User: A largely helical surface that mixes charged side chains with tyrosines and small hydrophobic patches asks a binder to bury the greasy parts without stranding the charges. How does a nanobody manage that on the Rap1a immunity protein domain-containing protein from Rhodobacterales?

The target is: MAVTGLAICPQVSLAEGFTGKDFSAWPVESQDSFIQTSVTMAGVVLTQLQPEKSTCIDKWYIGEGRRAERDAYIRETIIAYSNFHPSGTLLAILVEACGSLK

The starting nanobody is: QVQLVESGGGLVQAGDSLTLSCAASGRTISNYHMGWFRQHPGKEREFVASIGSVTGRTYYADSVKGRFTISRDDVKNMVYLQMNSLKPEDTAVYYCAAIPLLRRFGGGRLSDYWGQGTQVTVSS

Predicted structure:
């Protein structure tokens, strides 16, 4: 099975990049896991570097009971940007919501 | 800039059905992730349902799955929420929301657009 090639991000630079098209072909559960893990990691990193941005991301993602809608929005946006790396698209979303991340 | 006006709210009995409508103007909704939210008295606004502009997929809060259906008509610039098997817990002000898709990098700030809301009251 070719799934193992996608589990190691550095290997992608040797053939072709991981894109929104690749993401769109994943099972929904994998898409959800990617989104949740990526948002969580951004928050964890920013707790160390810019805690107010970490708080903003948390409020944006979970506040008003919007987590399910934020997951849907992120998924739709990654799919729409089918030629871009999903992490880059997700970062752009967080920058739009919470301002520049250093 | 998009303007949203909700309609179709009212007083109904538990078990009844109701259809909410959201009329959009100013811009076509074809590039917007559309949603319905609700606000119970004294509580923060919560997600109810959304529908994607790219895939057309629908998403629901657990509390409404199987009872509510969101749909969109991009030609008429309308979004609908069909609410079946209504419960007293569904009593709230319902808001339509238009969530712009991310512009390309560096496209400037994006704001959600909200309607003024329509009251739904479900008596037991």
């Amino acid at each position: 099975m070719a799934v193992t090639g996608l589990a190691i991000c550095p290997q992608v630079s040797l053939a072709e990049g991981f894109t929104g098209k690749d993401f769109s072909a994943w099972p929904v559960e994998s898409q959800d896991s990617f989104i949740q893990t990526s948002v969580t990691m951004a928050g964890v990193v920013l707790t160390q570097l810019q805690p107010e941005k970490s708080t903003c991301i948390d409020k944006w993602y979970i506040g008003e009971g919007r987590r399910a809608e934020r997951d849907a929005y992120i998924r739709e946006t990654i799919i729409a940007y089918s030629n871009f790396h999903p992490s880059g698209t997700l970062l752009a979303i967080l920058v739009e919501a919470c301002g520049s991340l250093k | 800039q998009v303007q949203l006006v909700e309609s179709g709210g009212g007083l109904v009995q538990a078990g009844d059905s109701l259809t909410l409508s959201c009329a959009a103007s100013g811009r076509t909704i074809s590039n917007y992730h559309m949603g319905w939210f609700r606000q119970h008295p004294g509580k923060e606004r919560e997600f109810v349902a959304s529908i994607g502009s790219v895939t057309g997929r629908t998403y629901y809060a657990d509390s409404v799955k199987g009872r509510f259906t969101i749909s969109r008509d991009d030609v008429k610039n309308m979004v609908y929420l069909q609410m079946n098997s209504l419960k007293p817990e569904d009593t709230a002000v319902y808001y339509c929301a238009a969530i712009p898709l991310l512009r390309r990098f560096g496209g400037g700030r994006l704001s959600d657009y909200w309607g003024q809301g329509t009251q739904v009251t479900v008596s037991s």

Model: CDR3 lies against the target's Tyr73, Tyr81 and Glu96, CDR2 meets its Glu76, and the framework reaches its Glu64, Arg66 and Glu69. Numbering is sequential along each chain, not an antibody scheme. All structures and binding effects here are computed, not measured.

User: The binder's Gly52, in CDR2, grazes the target's Glu76. What does G52K do?

Model: Predicted binding is weaker, and no reliable pose emerges. Lysine could complement the glutamate, but there may be no room for it.

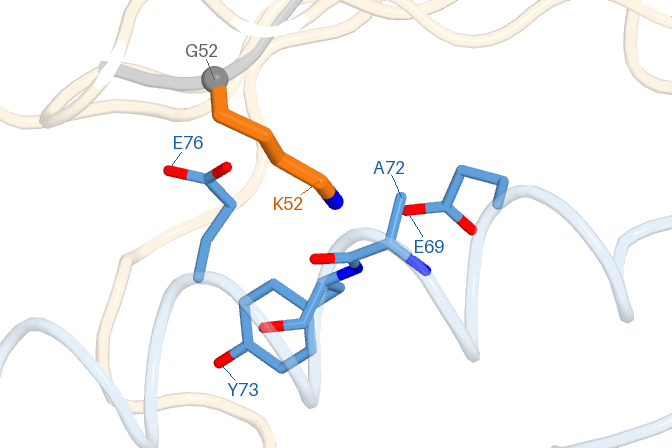
G52K laid onto the earlier pose near target Ala72 and Glu76, with the old side chain gray, the new one orange and target residues blue. The close-ups each come from a single predicted structure, whose polar contacts are dashed; the description keeps to bonds found in a majority of the models.

User: In CDR3, Ile99 rests against the target's Glu69 and Tyr73. What about I99W?

Model: Predicted affinity falls sharply. The placement becomes uncertain, perhaps because the indole is too large for this space.

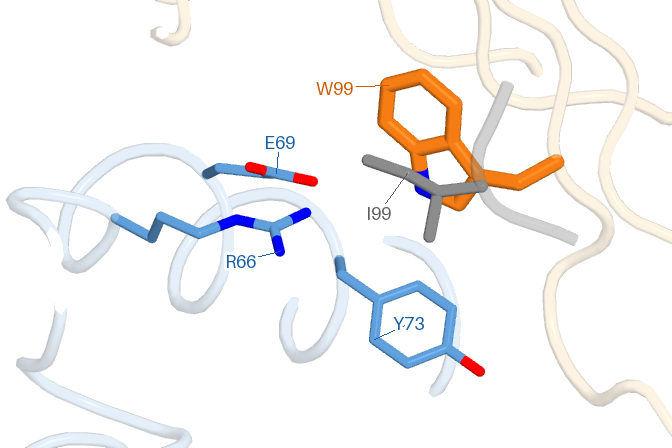
I99W with target Arg66, Glu69 and Tyr73.

User: Nearby, the binder's Leu101 also leans on target Tyr73. And L101D?

Model: It is predicted to be deleterious, with no dependable pose. A carboxylate is probably a poor substitute for hydrocarbon beside that ring.

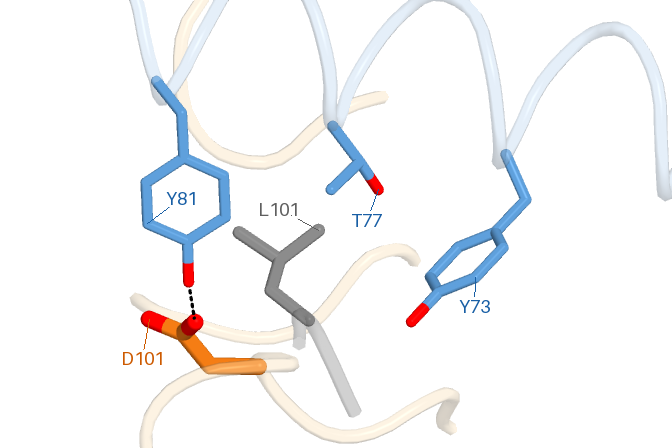
L101D with target Tyr73, Thr77 and Tyr81.

User: His33 in CDR1 sits against the target's Ala72 and Tyr73. How does H33D fare?

Model: It is predicted to be neutral, but the nanobody docks differently, with Asp33 near the like-charged target Glu96. That says little about whether aspartate suits the original site.

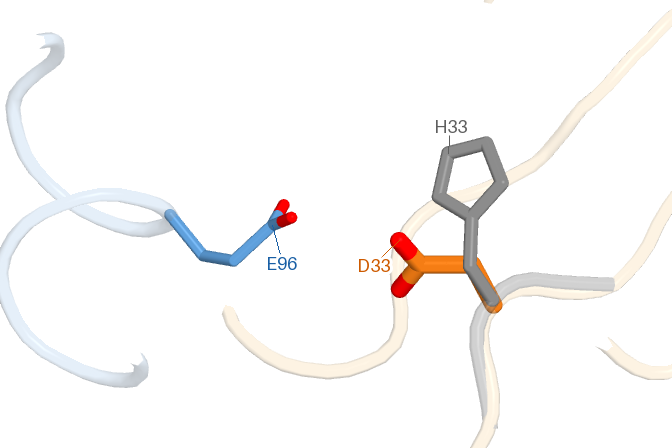
H33D near target Glu96, with the old binder laid onto the new pose.

User: What if the binder's Gly52, beside target Glu76, takes an acid in G52D?

Model: The modelled interaction gets much weaker, and no pose is convincing. Since both charges fare poorly, crowding is the likely shared cause, with repulsion from Glu76 perhaps adding to it.

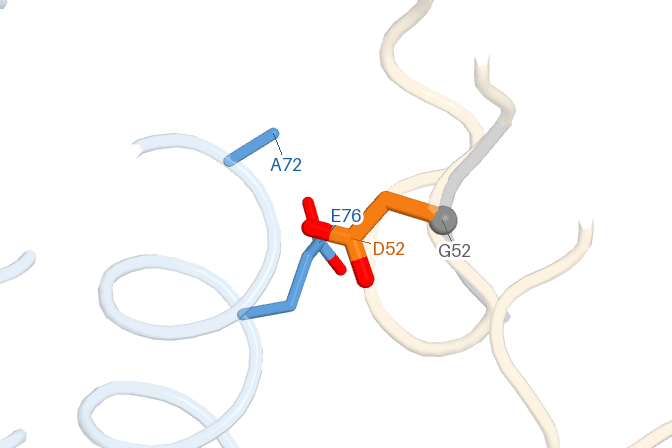
G52D laid onto the earlier pose near target Ala72 and Glu76.

User: Leu110 in CDR3 makes a backbone hydrogen bond to target Glu96. What happens with L110F?

Model: Predicted affinity hardly moves. Phe110 only brushes Glu96, and the binder's Arg104 loses its backbone hydrogen bond to target Tyr81, so neither bond seems essential.

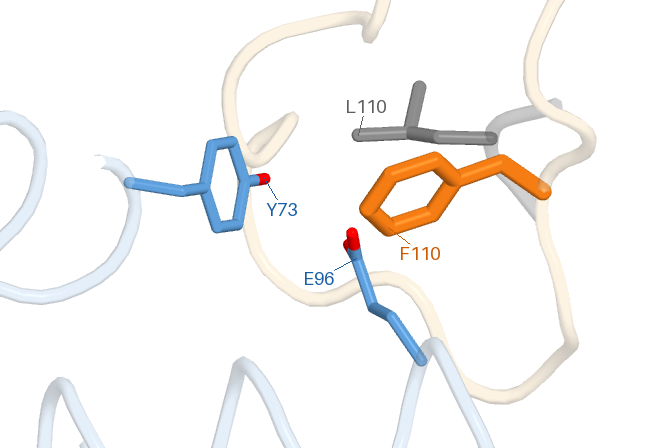
L110F with target Tyr73 and Glu96.

User: And H33F, changing the binder ring that lies on target Ala72 and Tyr73?

Model: This is predicted to destabilize the complex, leaving no trustworthy pose. The site may prefer a polar residue to a larger, purely hydrophobic ring.

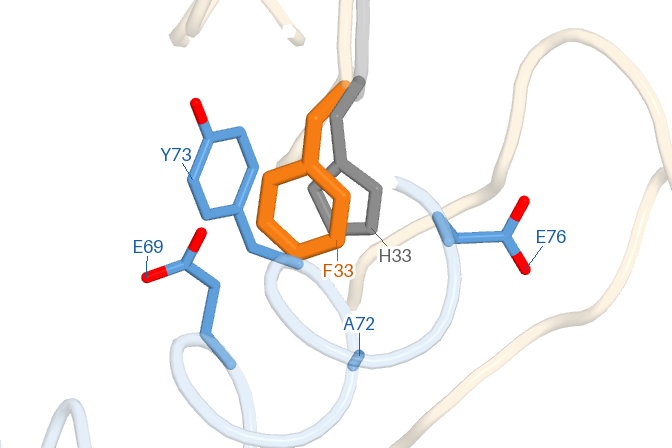
H33F laid onto the earlier pose near target Ala72, Tyr73 and Glu76.

User: Arg57 in CDR2 is close to the target's Arg75, a like charge. What does R57K give?

Model: Predicted binding is far weaker, and the pose is unresolved. The charge is unchanged, so arginine's reach or hydrogen bonding may matter, though the starting contacts don't explain the loss.

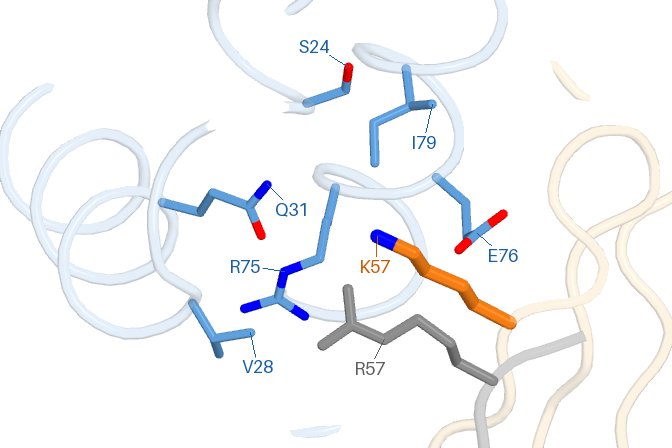
R57K with target Gln31, Arg75 and Glu76.

User: How about L101P, replacing the binder leucine that lies against target Tyr73?

Model: Predicted affinity rises greatly, making this the best design so far. Pro101 only skims the target's Tyr73 and Glu96, while binder Asp112 gains a salt bridge to target Arg70. Proline restricts the backbone, so it may hold CDR3 in a favorable shape.

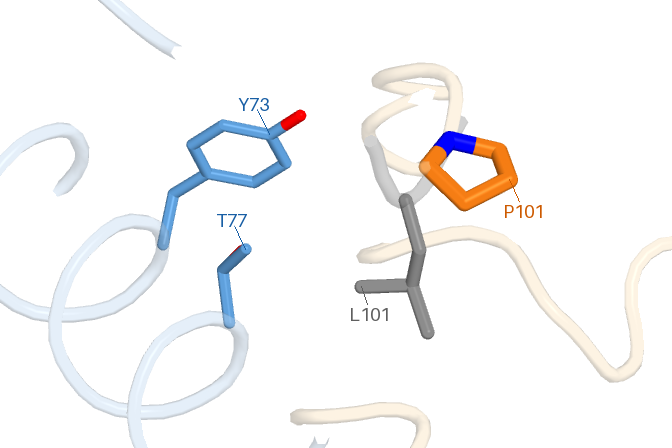
L101P with target Tyr73 and Thr77.

User: With Pro101 kept, what does I99V do to the binder residue touching target Glu69 and Tyr73?

Model: It is predicted to be neutral and is not kept. Val99 retains Tyr73 but leaves Glu69, which binder His33 now touches, and other packing shifts. The position apparently accepts trimming better than enlargement.

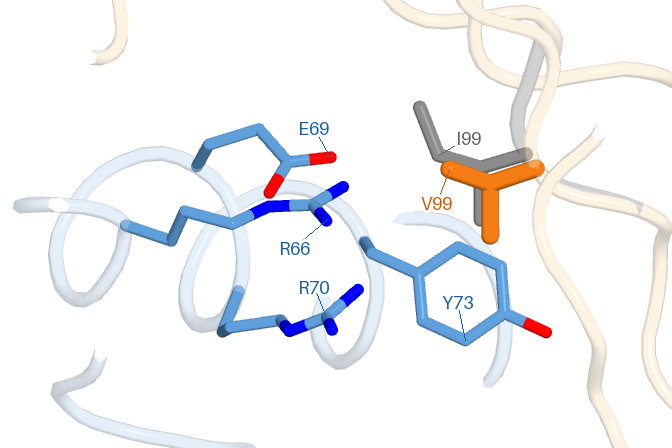
I99V with target Glu69 and Tyr73.

User: The binder's Arg57 neighbors target Arg75, its Pro100 backbone hydrogen-bonds to Tyr73, and its Leu110 rests on Glu96. What about R57L+P100Y+L110I?

Model: The combination is predicted to be strongly deleterious, with no settled pose. Losing Arg57 would fit the lysine result, but removing a proline could also loosen CDR3, and the effects cannot be separated.

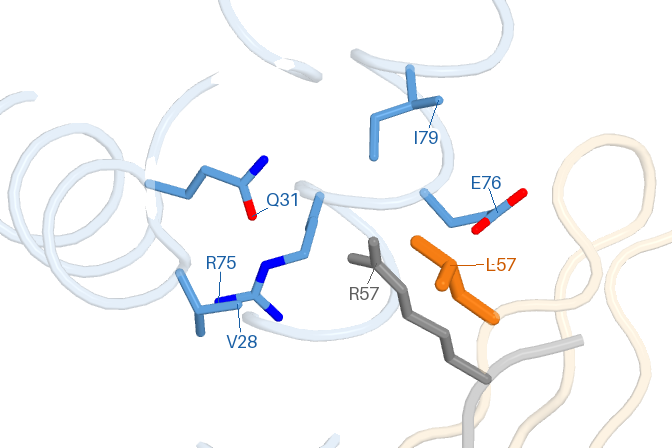
R57L with target Gln31, Arg75 and Glu76.

User: Tyr59 in CDR2 touches target Ala72 and hydrogen-bonds to Glu76. Binder Ile99 contacts the target's Glu69 and Tyr73, and binder Arg103 now forms a salt bridge with its Glu96. How does Y59P+I99V+R103Q do?

Model: Predicted binding is stronger, and all three substitutions join the best design so far. Pro59 sits on the target's Ala68 and Ala72, Val99 keeps Tyr73, and Gln103 grazes Tyr81 and Glu96. Framework Phe47 gains a backbone-to-backbone hydrogen bond with target Glu64 and contacts with Gly65 and Arg66, while some packing elsewhere is lost. The nanobody may seat better this way. I99V alone was neutral, but no single substitution can be credited.

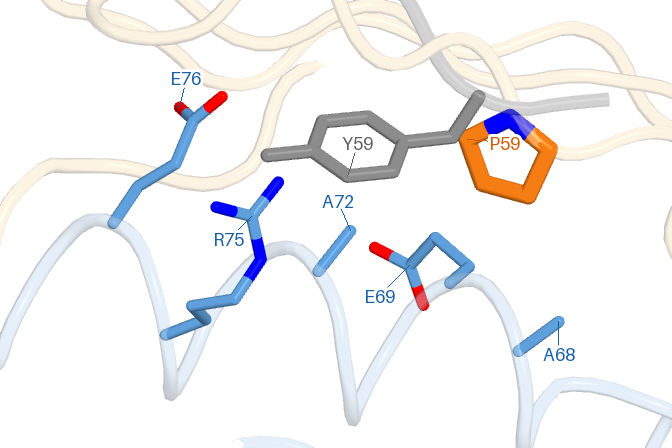
Y59P with target Ala68, Ala72 and Glu76.

User: Consider G52F+P59F+D112Y. The binder's Gly52 brushes target Glu76, its Pro59 covers Ala68 and Ala72, and its Asp112 forms salt bridges with Arg66 and Arg70.

Model: Predicted affinity drops steeply, and no credible pose remains. Crowding at position 52 would match the earlier variants, though the ring at 59 or the removal of the acid could also be responsible.

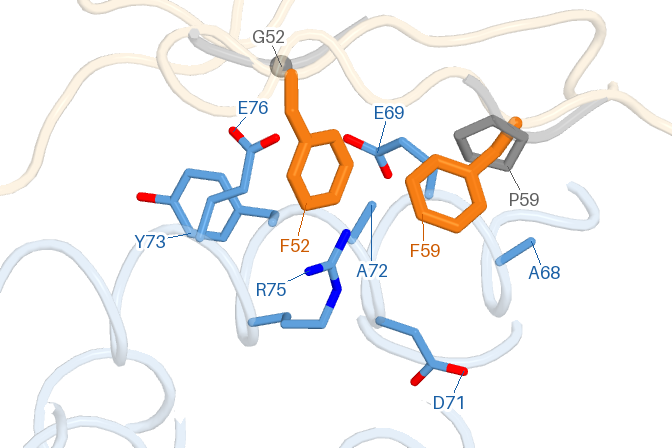
P59F and G52F laid onto the earlier pose near target Ala68, Ala72 and Glu76.

User: Ser53 in CDR2 hydrogen-bonds through its backbone to target Glu76. What comes of S53R?

Model: It is predicted to stabilize the complex and is carried forward. Arg53 keeps that bond, and binder Arg109 gains contact with target Gly99. The binder loses Thr55's backbone bond to target Glu76 and Asp112's bridge to target Arg70. Positive charge near Glu76 may help, but Arg53 forms no salt bridge, so the reason is uncertain.

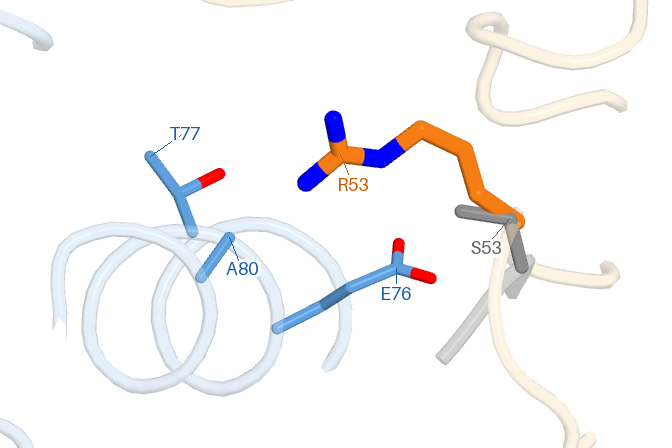
S53R with target Glu76, Thr77 and Ala80.

User: The binder's Leu102 nestles among target Thr77, Tyr81, Ala92, Ile93 and Glu96, with backbone hydrogen bonds to Tyr73 and Tyr81. And L102I?

Model: Predicted binding is essentially unchanged, so leucine stays. Ile102 keeps most of the packing but loses Ala92 and both bonds. New contacts may compensate: binder Gln103 makes a backbone bond to target Glu96, and binder Leu110 reaches target Ala97.

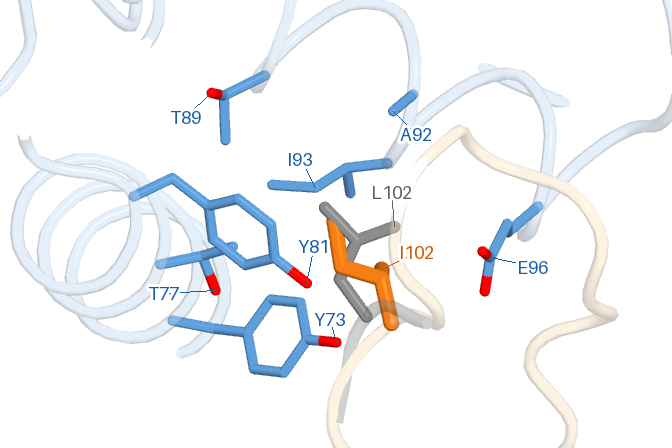
L102I with target Thr77, Tyr81, Ile93 and Glu96.

User: What about P59M+R104M+F105S? Binder Pro59 lies on target Ala68 and Ala72, binder Arg104 on target Tyr81, and binder Phe105 has no persistent partner.

Model: The modelled interaction gets weaker. Met59 touches only Ala68, Met104 contacts Tyr81 and Ala92, and Ser105 stays unengaged. The binder also loses His33's hydrogen bond to target Glu76 and Arg57's salt bridge to target Asp32, both present in the best design so far. Those losses may outweigh a new bond from binder Thr55 to Glu76, but no one substitution can be blamed.

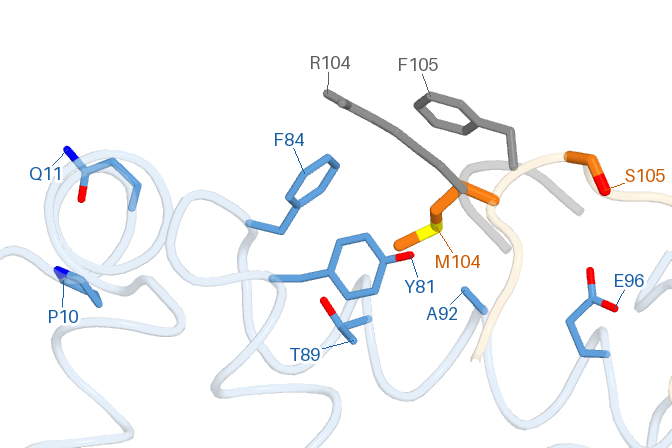
R104M and F105S with target Tyr81, Phe84 and Ala92.

User: Ser50 in CDR2 touches target Glu69, binder Leu102 fills the patch around target Tyr81 and Ile93, and binder Gly106 makes no lasting contact. How does S50Q+L102I+G106M fare?

Model: Predicted binding is much weaker, with no well-defined pose. Since L102I alone was neutral, suspicion falls on crowding at position 50, lost glycine flexibility at 106, or the combination.

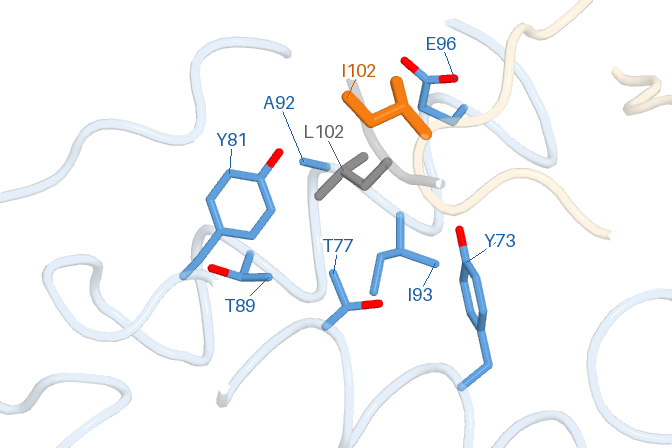
L102I laid onto the earlier pose near target Tyr81, Ala92 and Ile93.

User: What does R104G do to the binder arginine resting on target Tyr81?

Model: It is predicted to be neutral and is not adopted. Gly104 has only glancing contact with the target's Tyr81 and Glu96, but binder Phe105 now meets target Tyr81 and Phe84, and binder Gln103 makes a backbone bond to Glu96. Its neighbors seem to cover for the missing side chain.

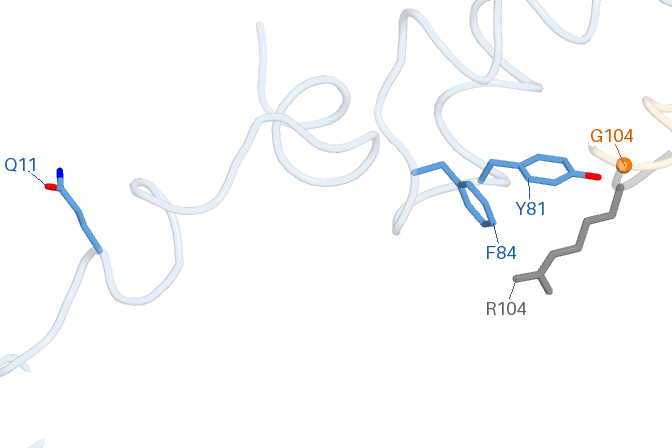
R104G with target Gln11, Tyr81 and Phe84.

User: Which design comes out best overall?

Model: The one carrying S53R+Y59P+I99V+L101P+R103Q. Its predicted binding is far stronger than the starting nanobody's, and its interface is modelled with confidence.

Its sequence is: QVQLVESGGGLVQAGDSLTLSCAASGRTISNYHMGWFRQHPGKEREFVASIGRVTGRTPYADSVKGRFTISRDDVKNMVYLQMNSLKPEDTAVYYCAAVPPLQRFGGGRLSDYWGQGTQVTVSS

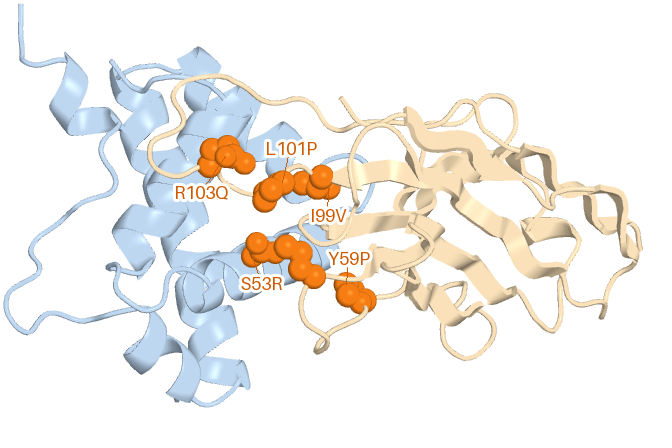
The whole final complex, with the target pale blue, the binder pale orange and side chains that differ from the start as orange spheres.

User: So what does this target want from a binder?

Model: The predictions favor a compact, probably stiffened CDR3 against the target's Tyr73: a modest aliphatic residue at binder position 99, prolines at 100 and 101, and leucine or isoleucine at 102 to fill the patch around target Thr77, Tyr81 and Ile93. Pro101 is the largest single predicted gain, while binder positions 104 and 110 tolerate some change.

Around that core, they favor binder His33 and Arg53 by target Glu76, and binder Arg57 paired with target Asp32. Binder Pro59 covers the target's Ala68 and Ala72, though its benefit is seen only in combination. At the framework end, binder Phe47 lies along target Glu64 to Glu69, with salt bridges from binder Arg45 to target Glu64 and binder Asp112 to target Arg66.

In the binder, the predictions argue for keeping glycine at 52 and avoiding tryptophan at 99, phenylalanine at 33, aspartate at 101 and even the conservative lysine at 57.